# Designing an antibody Fv against a Rho-binding antiterminator

The target is the Rho-binding antiterminator from Cyanophyceae.

Target sequence: MDDYRLVDCGFHDQLEALSTLRQTCQITYRNVVKESVAEELVEVRTQIIDVYAANKADFLKLSDGTEIRLDRLLSVDGKPICFTQA

Starting Fv, numbered sequentially along each chain: VH: QVQLVQSGAEVKKPGASVKLSCKASGYTFTNSLFNWVRQAPGQGLEWIGRIDPFDGKTSYAQKFQGRATLTADESTSTAYMELSSLRSEDTAVYFCARRLLGNEPGIREYWGQGTLVTVSS VL: DIQMTQSPSSLSASVGDRVTITCRASQSIEIFLNWYQQKPGKAPKLLIYAASFLGSGVPSRFSGSGSGTDFTLTISSLQPEDFATYYCQQFFEGPYTFGQGTKVEIK

Here is the predicted structure of the unmutated complex.
Amino acid sequence: MDDYRLVDCGFHDQLEALSTLRQTCQITYRNVVKESVAEELVEVRTQIIDVYAANKADFLKLSDGTEIRLDRLLSVDGKPICFTQA
Amino acid sequence: QVQLVQSGAEVKKPGASVKLSCKASGYTFTNSLFNWVRQAPGQGLEWIGRIDPFDGKTSYAQKFQGRATLTADESTSTAYMELSSLRSEDTAVYFCARRLLGNEPGIREYWGQGTLVTVSS
Amino acid sequence: DIQMTQSPSSLSASVGDRVTITCRASQSIEIFLNWYQQKPGKAPKLLIYAASFLGSGVPSRFSGSGSGTDFTLTISSLQPEDFATYYCQQFFEGPYTFGQGTKVEIK
Repeated sequence: MDDYRLVDCGFHDQLEALSTLRQTCQITYRNVVKESVAEELVEVRTQIIDVYAANKADFLKLSDGTEIRLDRLLSVDGKPICFTQA
Repeated sequence: QVQLVQSGAEVKKPGASVKLSCKASGYTFTNSLFNWVRQAPGQGLEWIGRIDPFDGKTSYAQKFQGRATLTADESTSTAYMELSSLRSEDTAVYFCARRLLGNEPGIREYWGQGTLVTVSS
Repeated sequence: DIQMTQSPSSLSASVGDRVTITCRASQSIEIFLNWYQQKPGKAPKLLIYAASFLGSGVPSRFSGSGSGTDFTLTISSLQPEDFATYYCQQFFEGPYTFGQGTKVEIK
């Protein structure tokens, strides 16, 4: 089972609001390359078109079709991802 | 080529205001946030605030809330920072900075050359 | 505000030396720390994003590590162009405060 770190409900709600409003935003995230263990950072201006749950994790979908597990986000509009306190 | 060109040095008296400009070129003006940072002579760096040029949304350090105003003008591709009620401790070099965004891996950050603001009686 | 304390305030080193600079946060900032290099009369240059990710075009002799409150910038083999002042900056919560800087000088 892949360890997924839960994102704070307030941060999650902000992502859903961005998605509902189709509001463009600046996103920084870690990109997982299928053939590599190396992480790369991607920073893009985009729209979030969906926020959904699958396989005990939360995801977002970008307008270009990219899907990102929420715990791989680093920042949205300069605000860092926030996790639930353990 | 991506450039951020800042306005020239300013000399101001206490109590005055200053409005600094940061003209962007070589990259879509609305595509990334602008951050403003200052540096007093011989001192470290201090974050002031940021603006999203797409919709004008701003965020400020509490210390500058009410004194600093960030704006962006897409028609001239220029970001502005206005600082009011100037004091001698506002003497600093003021920088603007932004990221170059895209689908390419890596973080690319560009800075203007800085603008010296001197506040003296 | 989150205070960022760098050590040392300055150091002298020779070309080829391994240099280590530390940054300590007054509370946990997880990995949300950047490192900057600044030369006299110039704007800062991003070296490390989010504790450990090299900025684009940054030489591989630079590396960053740490999480929580303690962070390290390492230059594995100091080059002549690396004599500068280095700053850490947290972006965990506003205001996004910087450390006081570490000046690296020629011995």

Every structure here is predicted, and every binding outcome is inferred from those predictions rather than measured.

## Step 1: VH N103T and VL G94P

Problem: VH Asn103 grazes target Val44, while VL Gly94 makes no lasting target contact. If N103T and G94P go into the binder, is the complex more or less stable?

Solution: More stable, by prediction, so this design becomes the parent for further mutations. Thr103 brushes target Val42 and Val44, and Pro94 still has no lasting partner. These contacts explain little, and neither mutation can be credited alone.

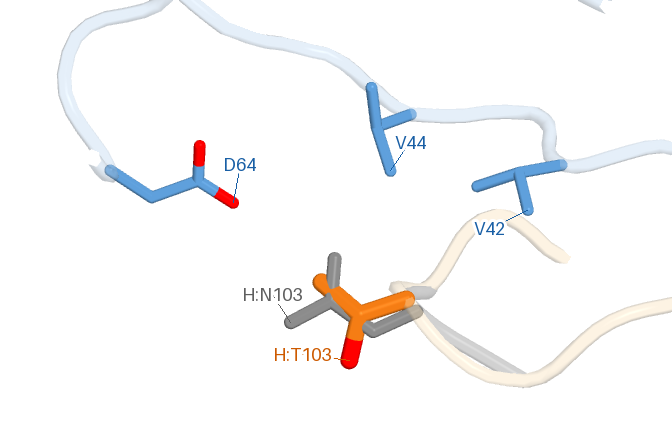
VH N103T near target Val42, Val44 and Asp64, with the old side chain gray, the new one orange and target residues blue. In every panel, a dashed line is a polar contact in that particular model; some don't hold up in repeat predictions, and the text doesn't count them.

## Step 2: VH T103K and P105R

Problem: VH Thr103 skims target Val42 and Val44, and VH Pro105 rests against target Glu40. Should we expect T103K with P105R to leave binding intact, or change it?

Solution: Change it, much for the worse in the prediction, so the parent stays. The variant cannot be placed reliably on the target, and either mutation could be responsible.

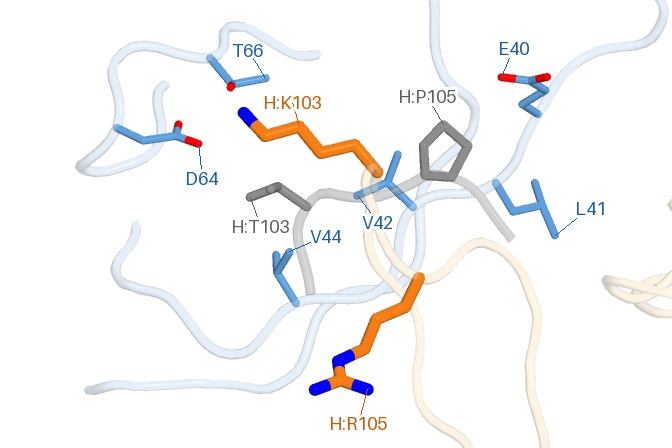
VH T103K and P105R, overlaid on the parent's pose near target Glu40, Val42, Val44 and Asp64.

## Step 3: VH P105K

Problem: P105K puts a positive side chain where VH Pro105 meets target Glu40. Is the variant likely to gain or lose affinity?

Solution: It is predicted to lose a great deal and is dropped. No dependable binding geometry emerges. Proline restricts the backbone, and its shaping of CDR-H3 may matter more than a possible charge pair.

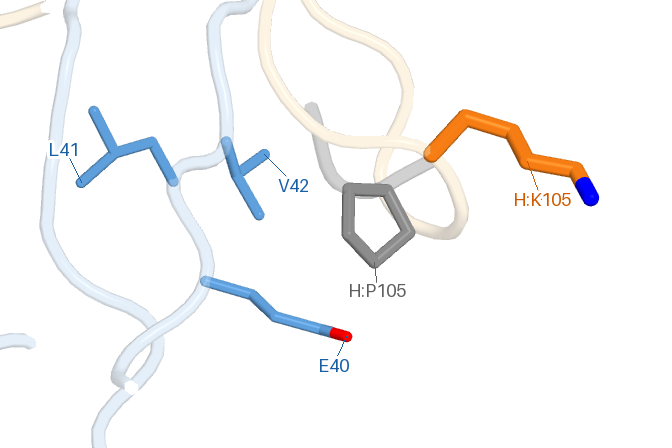
VH P105K, overlaid on the parent's pose near target Glu40, Leu41 and Val42.

## Step 4: VL Y49F

Problem: The framework residue VL Tyr49 lies against target Thr28, Leu41 and Leu74. Relative to the parent, would Y49F raise or lower binding?

Solution: Lower it, according to the prediction, so tyrosine stays. Phe49 keeps target Thr28 and Leu41 but loses Leu74. Only the hydroxyl is removed, which suggests that it adds reach or helps seat the ring.

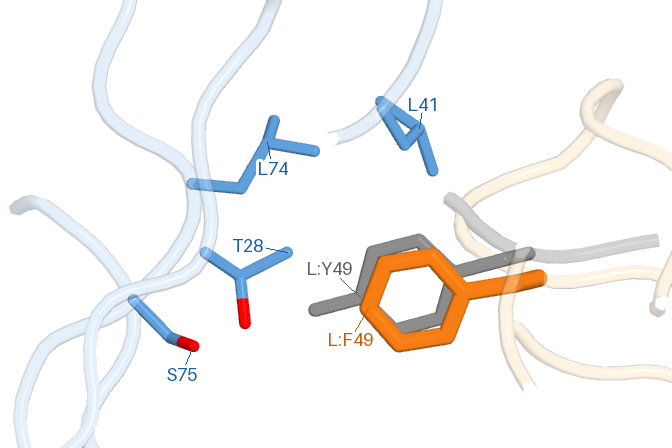
VL Y49F beside target Thr28, Leu41, Leu74 and Ser75.

## Step 5: VL Y49H

Problem: VL Tyr49 still covers those three target strand residues. With Y49H, is the complex more or less stable?

Solution: The modelled complex is less stable, and the parent stands. His49 retains only target Leu41. Its smaller, more polar ring probably covers this largely hydrophobic patch less well.

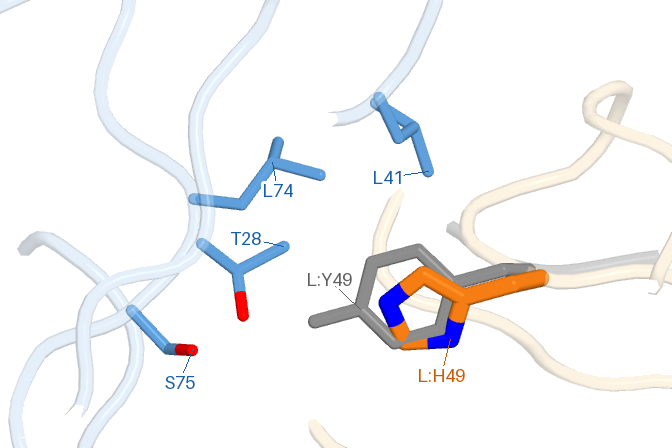
VL Y49H beside target Thr28, Leu41, Leu74 and Ser75.

## Step 6: VH I107L

Problem: VH Ile107 in CDR-H3 nestles against target Leu41 and Glu43. Should I107L leave binding intact, or change it?

Solution: Predicted binding changes sharply for the worse, and isoleucine is kept. The variant finds no convincing position on the target. Because these residues are isomers, shape is the likely issue: isoleucine branches nearer the backbone, which may brace the loop.

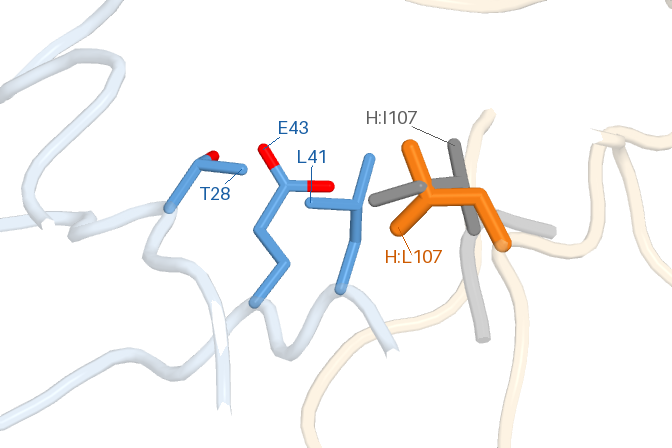
VH I107L with target Thr28, Leu41 and Glu43.

## Step 7: VH G102P

Problem: VH Gly102 in CDR-H3 shares a backbone-to-backbone hydrogen bond with target Glu43. Is G102P likely to gain or lose affinity?

Solution: A large loss is predicted, leaving the parent unchanged. The complex is too uncertain to show contacts. Proline lacks an amide hydrogen and limits backbone angles, and either feature could disrupt pairing with the target strand.

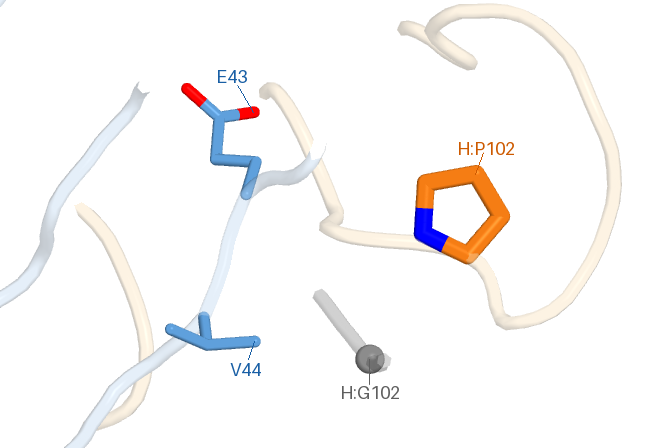
VH G102P, overlaid on the parent's pose near target Glu43 and Val44.

## Step 8: VL F91W

Problem: VL Phe91 in CDR-L3 sits against target Pro80. Would F91W be expected to raise or lower binding?

Solution: Raise it, by prediction, and F91W joins the parent. Trp91 keeps target Pro80 and also reaches Ser75. The larger indole plausibly helps by spanning from the target's loop to a neighbouring strand.

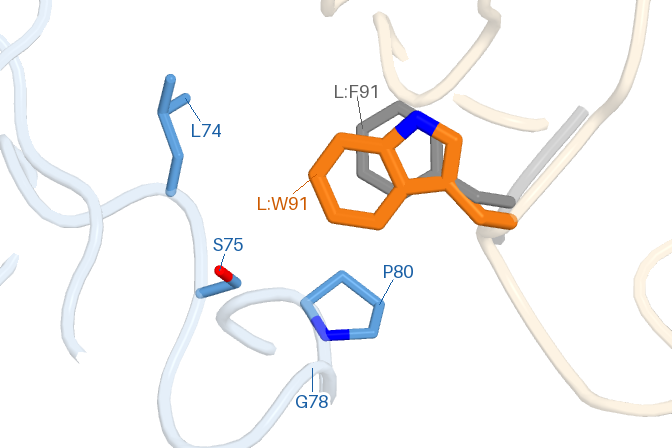
VL F91W with target Leu74, Ser75, Gly78 and Pro80.

## Step 9: VH L101M

Problem: VH Leu101 in CDR-H3 contacts target Gln26, Glu43, Val44 and Arg45. If L101M goes in, is the complex more or less stable?

Solution: Less stable as computed, so leucine remains. Met101 touches the same residues, so the contacts do not explain the loss. Its more flexible chain may cost more to hold still.

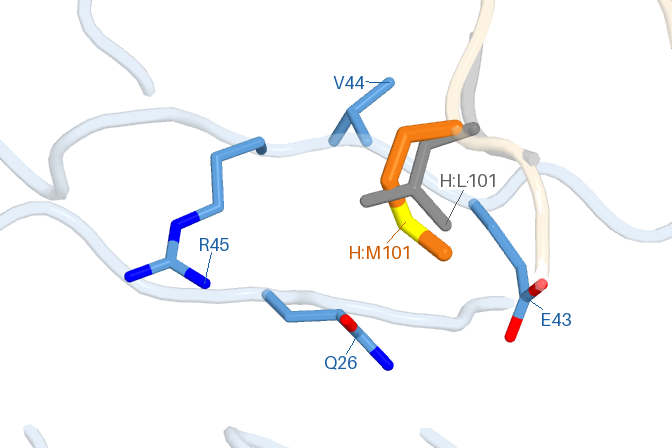
VH L101M among target Gln26, Glu43, Val44 and Arg45.

## Step 10: VH G102S

Problem: VH Gly102 bonds to the backbone of target Glu43. Should we expect G102S, which adds a small polar side chain, to leave binding intact or change it?

Solution: Change it, for the better in the prediction, and G102S is carried forward. Ser102 preserves the backbone bond, while VH Pro105 gains contact with target Val42. Serine keeps the amide hydrogen that proline lacks and is less flexible than glycine, so it may settle the loop.

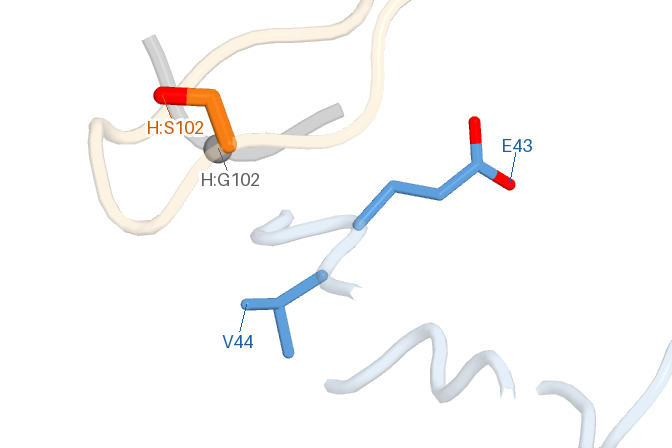
VH G102S beside target Glu43 and Val44.

## Step 11: VH D52Y

Problem: In this parent, VH Asp52 of CDR-H2 forms a hydrogen bond with target Gln26 and a salt bridge with Arg45. Would D52Y raise or lower binding?

Solution: It lowers predicted binding and is set aside. Tyr52 hydrogen-bonds to the backbone of target Gln26 and to Asp77, against which it also rests. Hydrogen bonds appear from VH Leu33 to target Gln26 and from VH Arg50 to target Gly78, and VL Tyr49 regains target Thr28. However, the salt bridge goes, as do VH Thr30's backbone bond to target Arg45 and VH Pro105's contact with target Val42. Holding Arg45 seems to outweigh the additions.

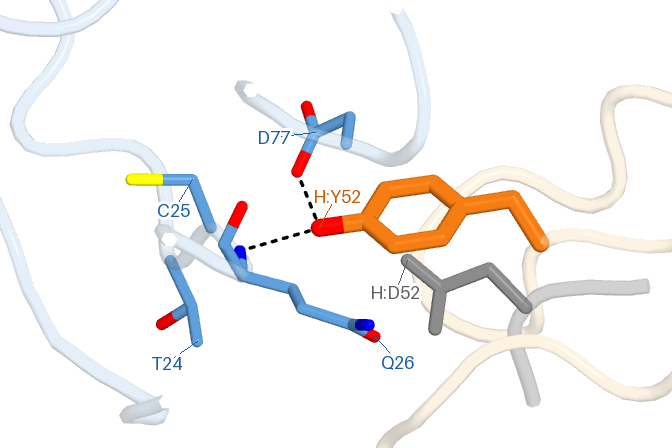
VH D52Y near target Thr24, Gln26 and Asp77, with the parent overlaid on the new pose.

## Step 12: VH F54W and P105V

Problem: VH Phe54 in CDR-H2 leans on target Thr24 and Arg45, and VH Pro105 on target Glu40 and Val42. With F54W and P105V, is the complex more or less stable?

Solution: Far less stable as modelled, so neither is kept. Trp54 holds the same partners, whereas Val105 has no persistent contact. Losing proline is the likelier cause, given step 3, but the pair leaves that unproven.

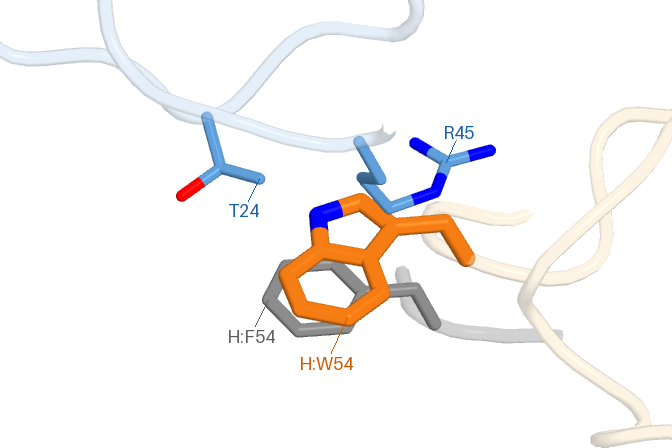
VH F54W beside target Thr24 and Arg45.

## Step 13: VH L101I

Problem: VH Leu101 now lies against target Glu43, Val44 and Arg45. Should L101I leave binding intact, or change it?

Solution: Computed binding becomes much worse, and the parent stays. Ile101 keeps those partners and adds target Gln26, while VH Arg50 engages target Gly78. Yet VH Ser102 loses its backbone bond to target Glu43, and VH Pro105 loses target Val42. VH Asp52 gives up its bond to target Gln26 and sits near the target's similarly charged Asp77. Branching next to the backbone may displace the loop and shift the wider interface.

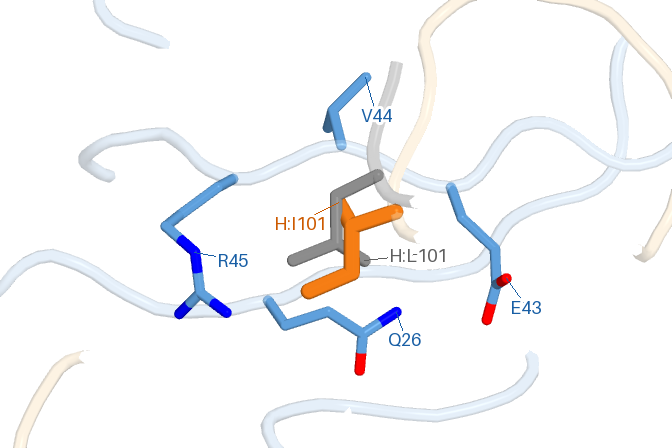
VH L101I among target Gln26, Glu43, Val44 and Arg45.

## Step 14: VH G106I

Problem: The backbone of VH Gly106 in CDR-H3 hydrogen-bonds to that of target Leu41. Is G106I likely to gain or lose affinity?

Solution: It is expected to lose heavily, so glycine stays. No trustworthy arrangement of the complex results. A bulky side chain may crowd the strand, or this position may need backbone angles that favor glycine.

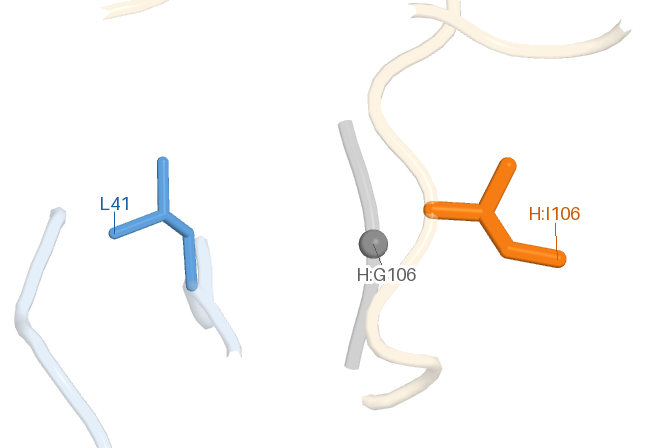
VH G106I beside target Leu41.

## Step 15: VH T103L and VL Y49W

Problem: VH Thr103 lightly brushes target Val42, Val44 and Asp64, and VL Tyr49 now rests on target Leu41 alone. Would T103L with Y49W raise or lower binding?

Solution: Lower it greatly, by prediction, and both are discarded. The binder's placement becomes uncertain. Tryptophan may be too large or leucine may disturb CDR-H3, but their effects cannot be separated.

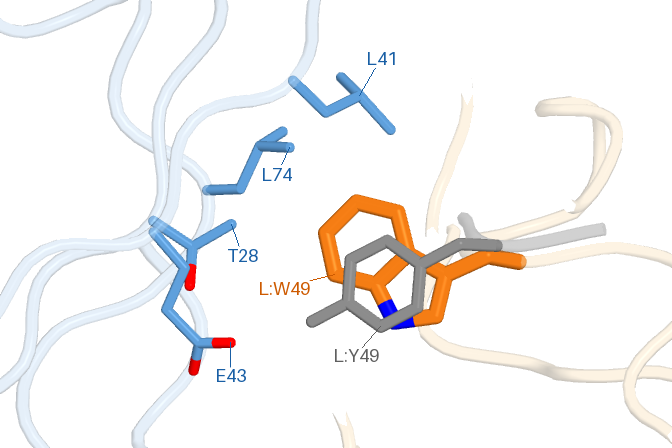
VL Y49W with target Thr28, Leu41, Glu43 and Leu74.

## Step 16: VH L33I and VL Y96F

Problem: VH Leu33 in CDR-H1 contacts target Gln26, and VL Tyr96 in CDR-L3 just reaches target Gly78. If L33I and Y96F go in, is the complex more or less stable?

Solution: About equally stable in the prediction, so the parent is retained. Ile33 still meets target Gln26, and Phe96 has no consistent partner. Both swaps appear tolerated, although opposing effects could cancel.

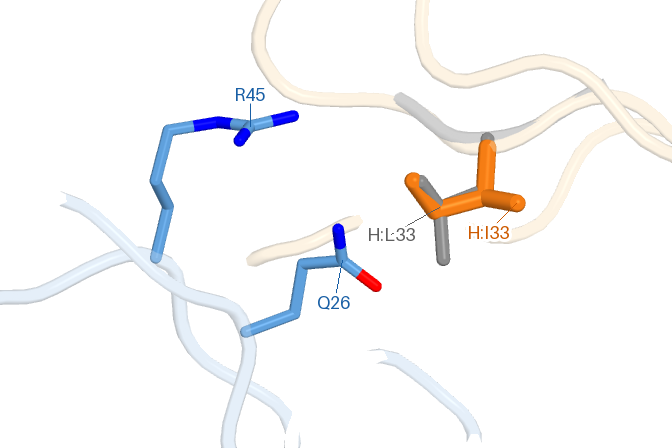
VH L33I near target Gln26 and Arg45.

## Step 17: VH R99E

Problem: VH Arg99 in CDR-H3 lies against target Glu43 and forms a salt bridge with it. Is R99E likely to gain or lose affinity?

Solution: Predicted affinity falls steeply, and arginine stays. The variant has no well-defined binding position, most likely because reversing the charge turns attraction to Glu43 into repulsion.

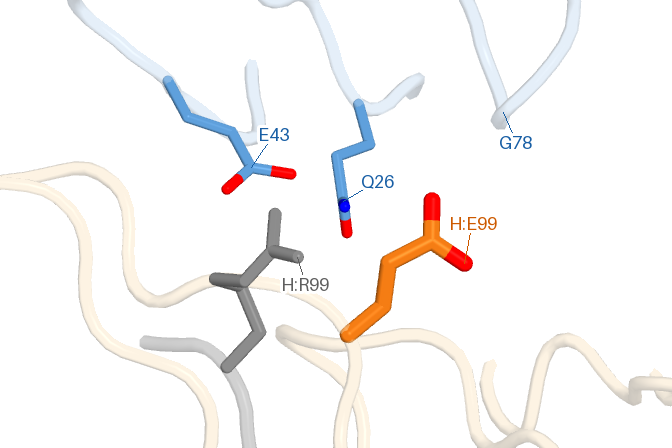
VH R99E near target Gln26, Glu43 and Gly78.

## What this target wants from a binder

The best design carries VH N103T and G102S with VL F91W and G94P. It is predicted to bind far better than the start, with moderate confidence in its interface.

Final Fv: VH: QVQLVQSGAEVKKPGASVKLSCKASGYTFTNSLFNWVRQAPGQGLEWIGRIDPFDGKTSYAQKFQGRATLTADESTSTAYMELSSLRSEDTAVYFCARRLLSTEPGIREYWGQGTLVTVSS VL: DIQMTQSPSSLSASVGDRVTITCRASQSIEIFLNWYQQKPGKAPKLLIYAASFLGSGVPSRFSGSGSGTDFTLTISSLQPEDFATYYCQQWFEPPYTFGQGTKVEIK

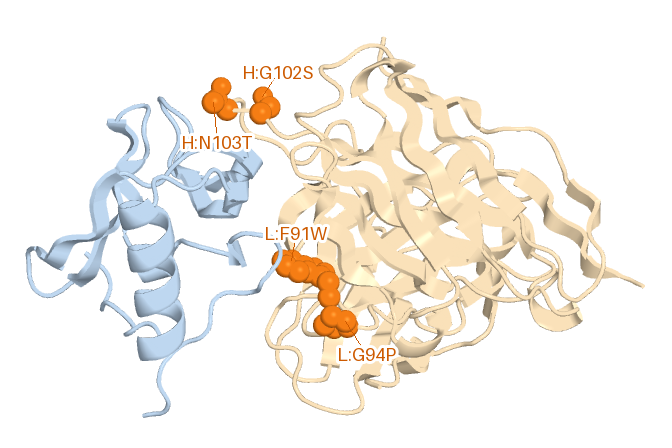
The final complex, with the target pale blue, the binder pale orange and side chains that differ from the start as orange spheres.

The predictions favor a CDR-H3 that follows the target strand from Glu40 to Arg45, with backbone bonds from VH Ser102 to target Glu43 and from VH Gly106 to target Leu41. Around these small residues, VH Leu101, Pro105 and Ile107 supply nonpolar contacts whose exact shape appears to matter.

They also favor complementary charges, with VH Arg99 facing target Glu43 and VH Asp52 facing target Arg45. Aromatic rings cover the flanks: VH Phe54 meets target Thr24 and Arg45, VL Tyr49 and Phe53 meet target Leu41, and VL Phe32 and Trp91 meet target Pro80.

They argue against proline at VH 102, bulk at VH 106, a negative charge at VH 99, and replacing VH Asp52, VH Pro105 or VL Tyr49. At VH 101 and 107, even exchanging leucine and isoleucine is predicted to be very costly.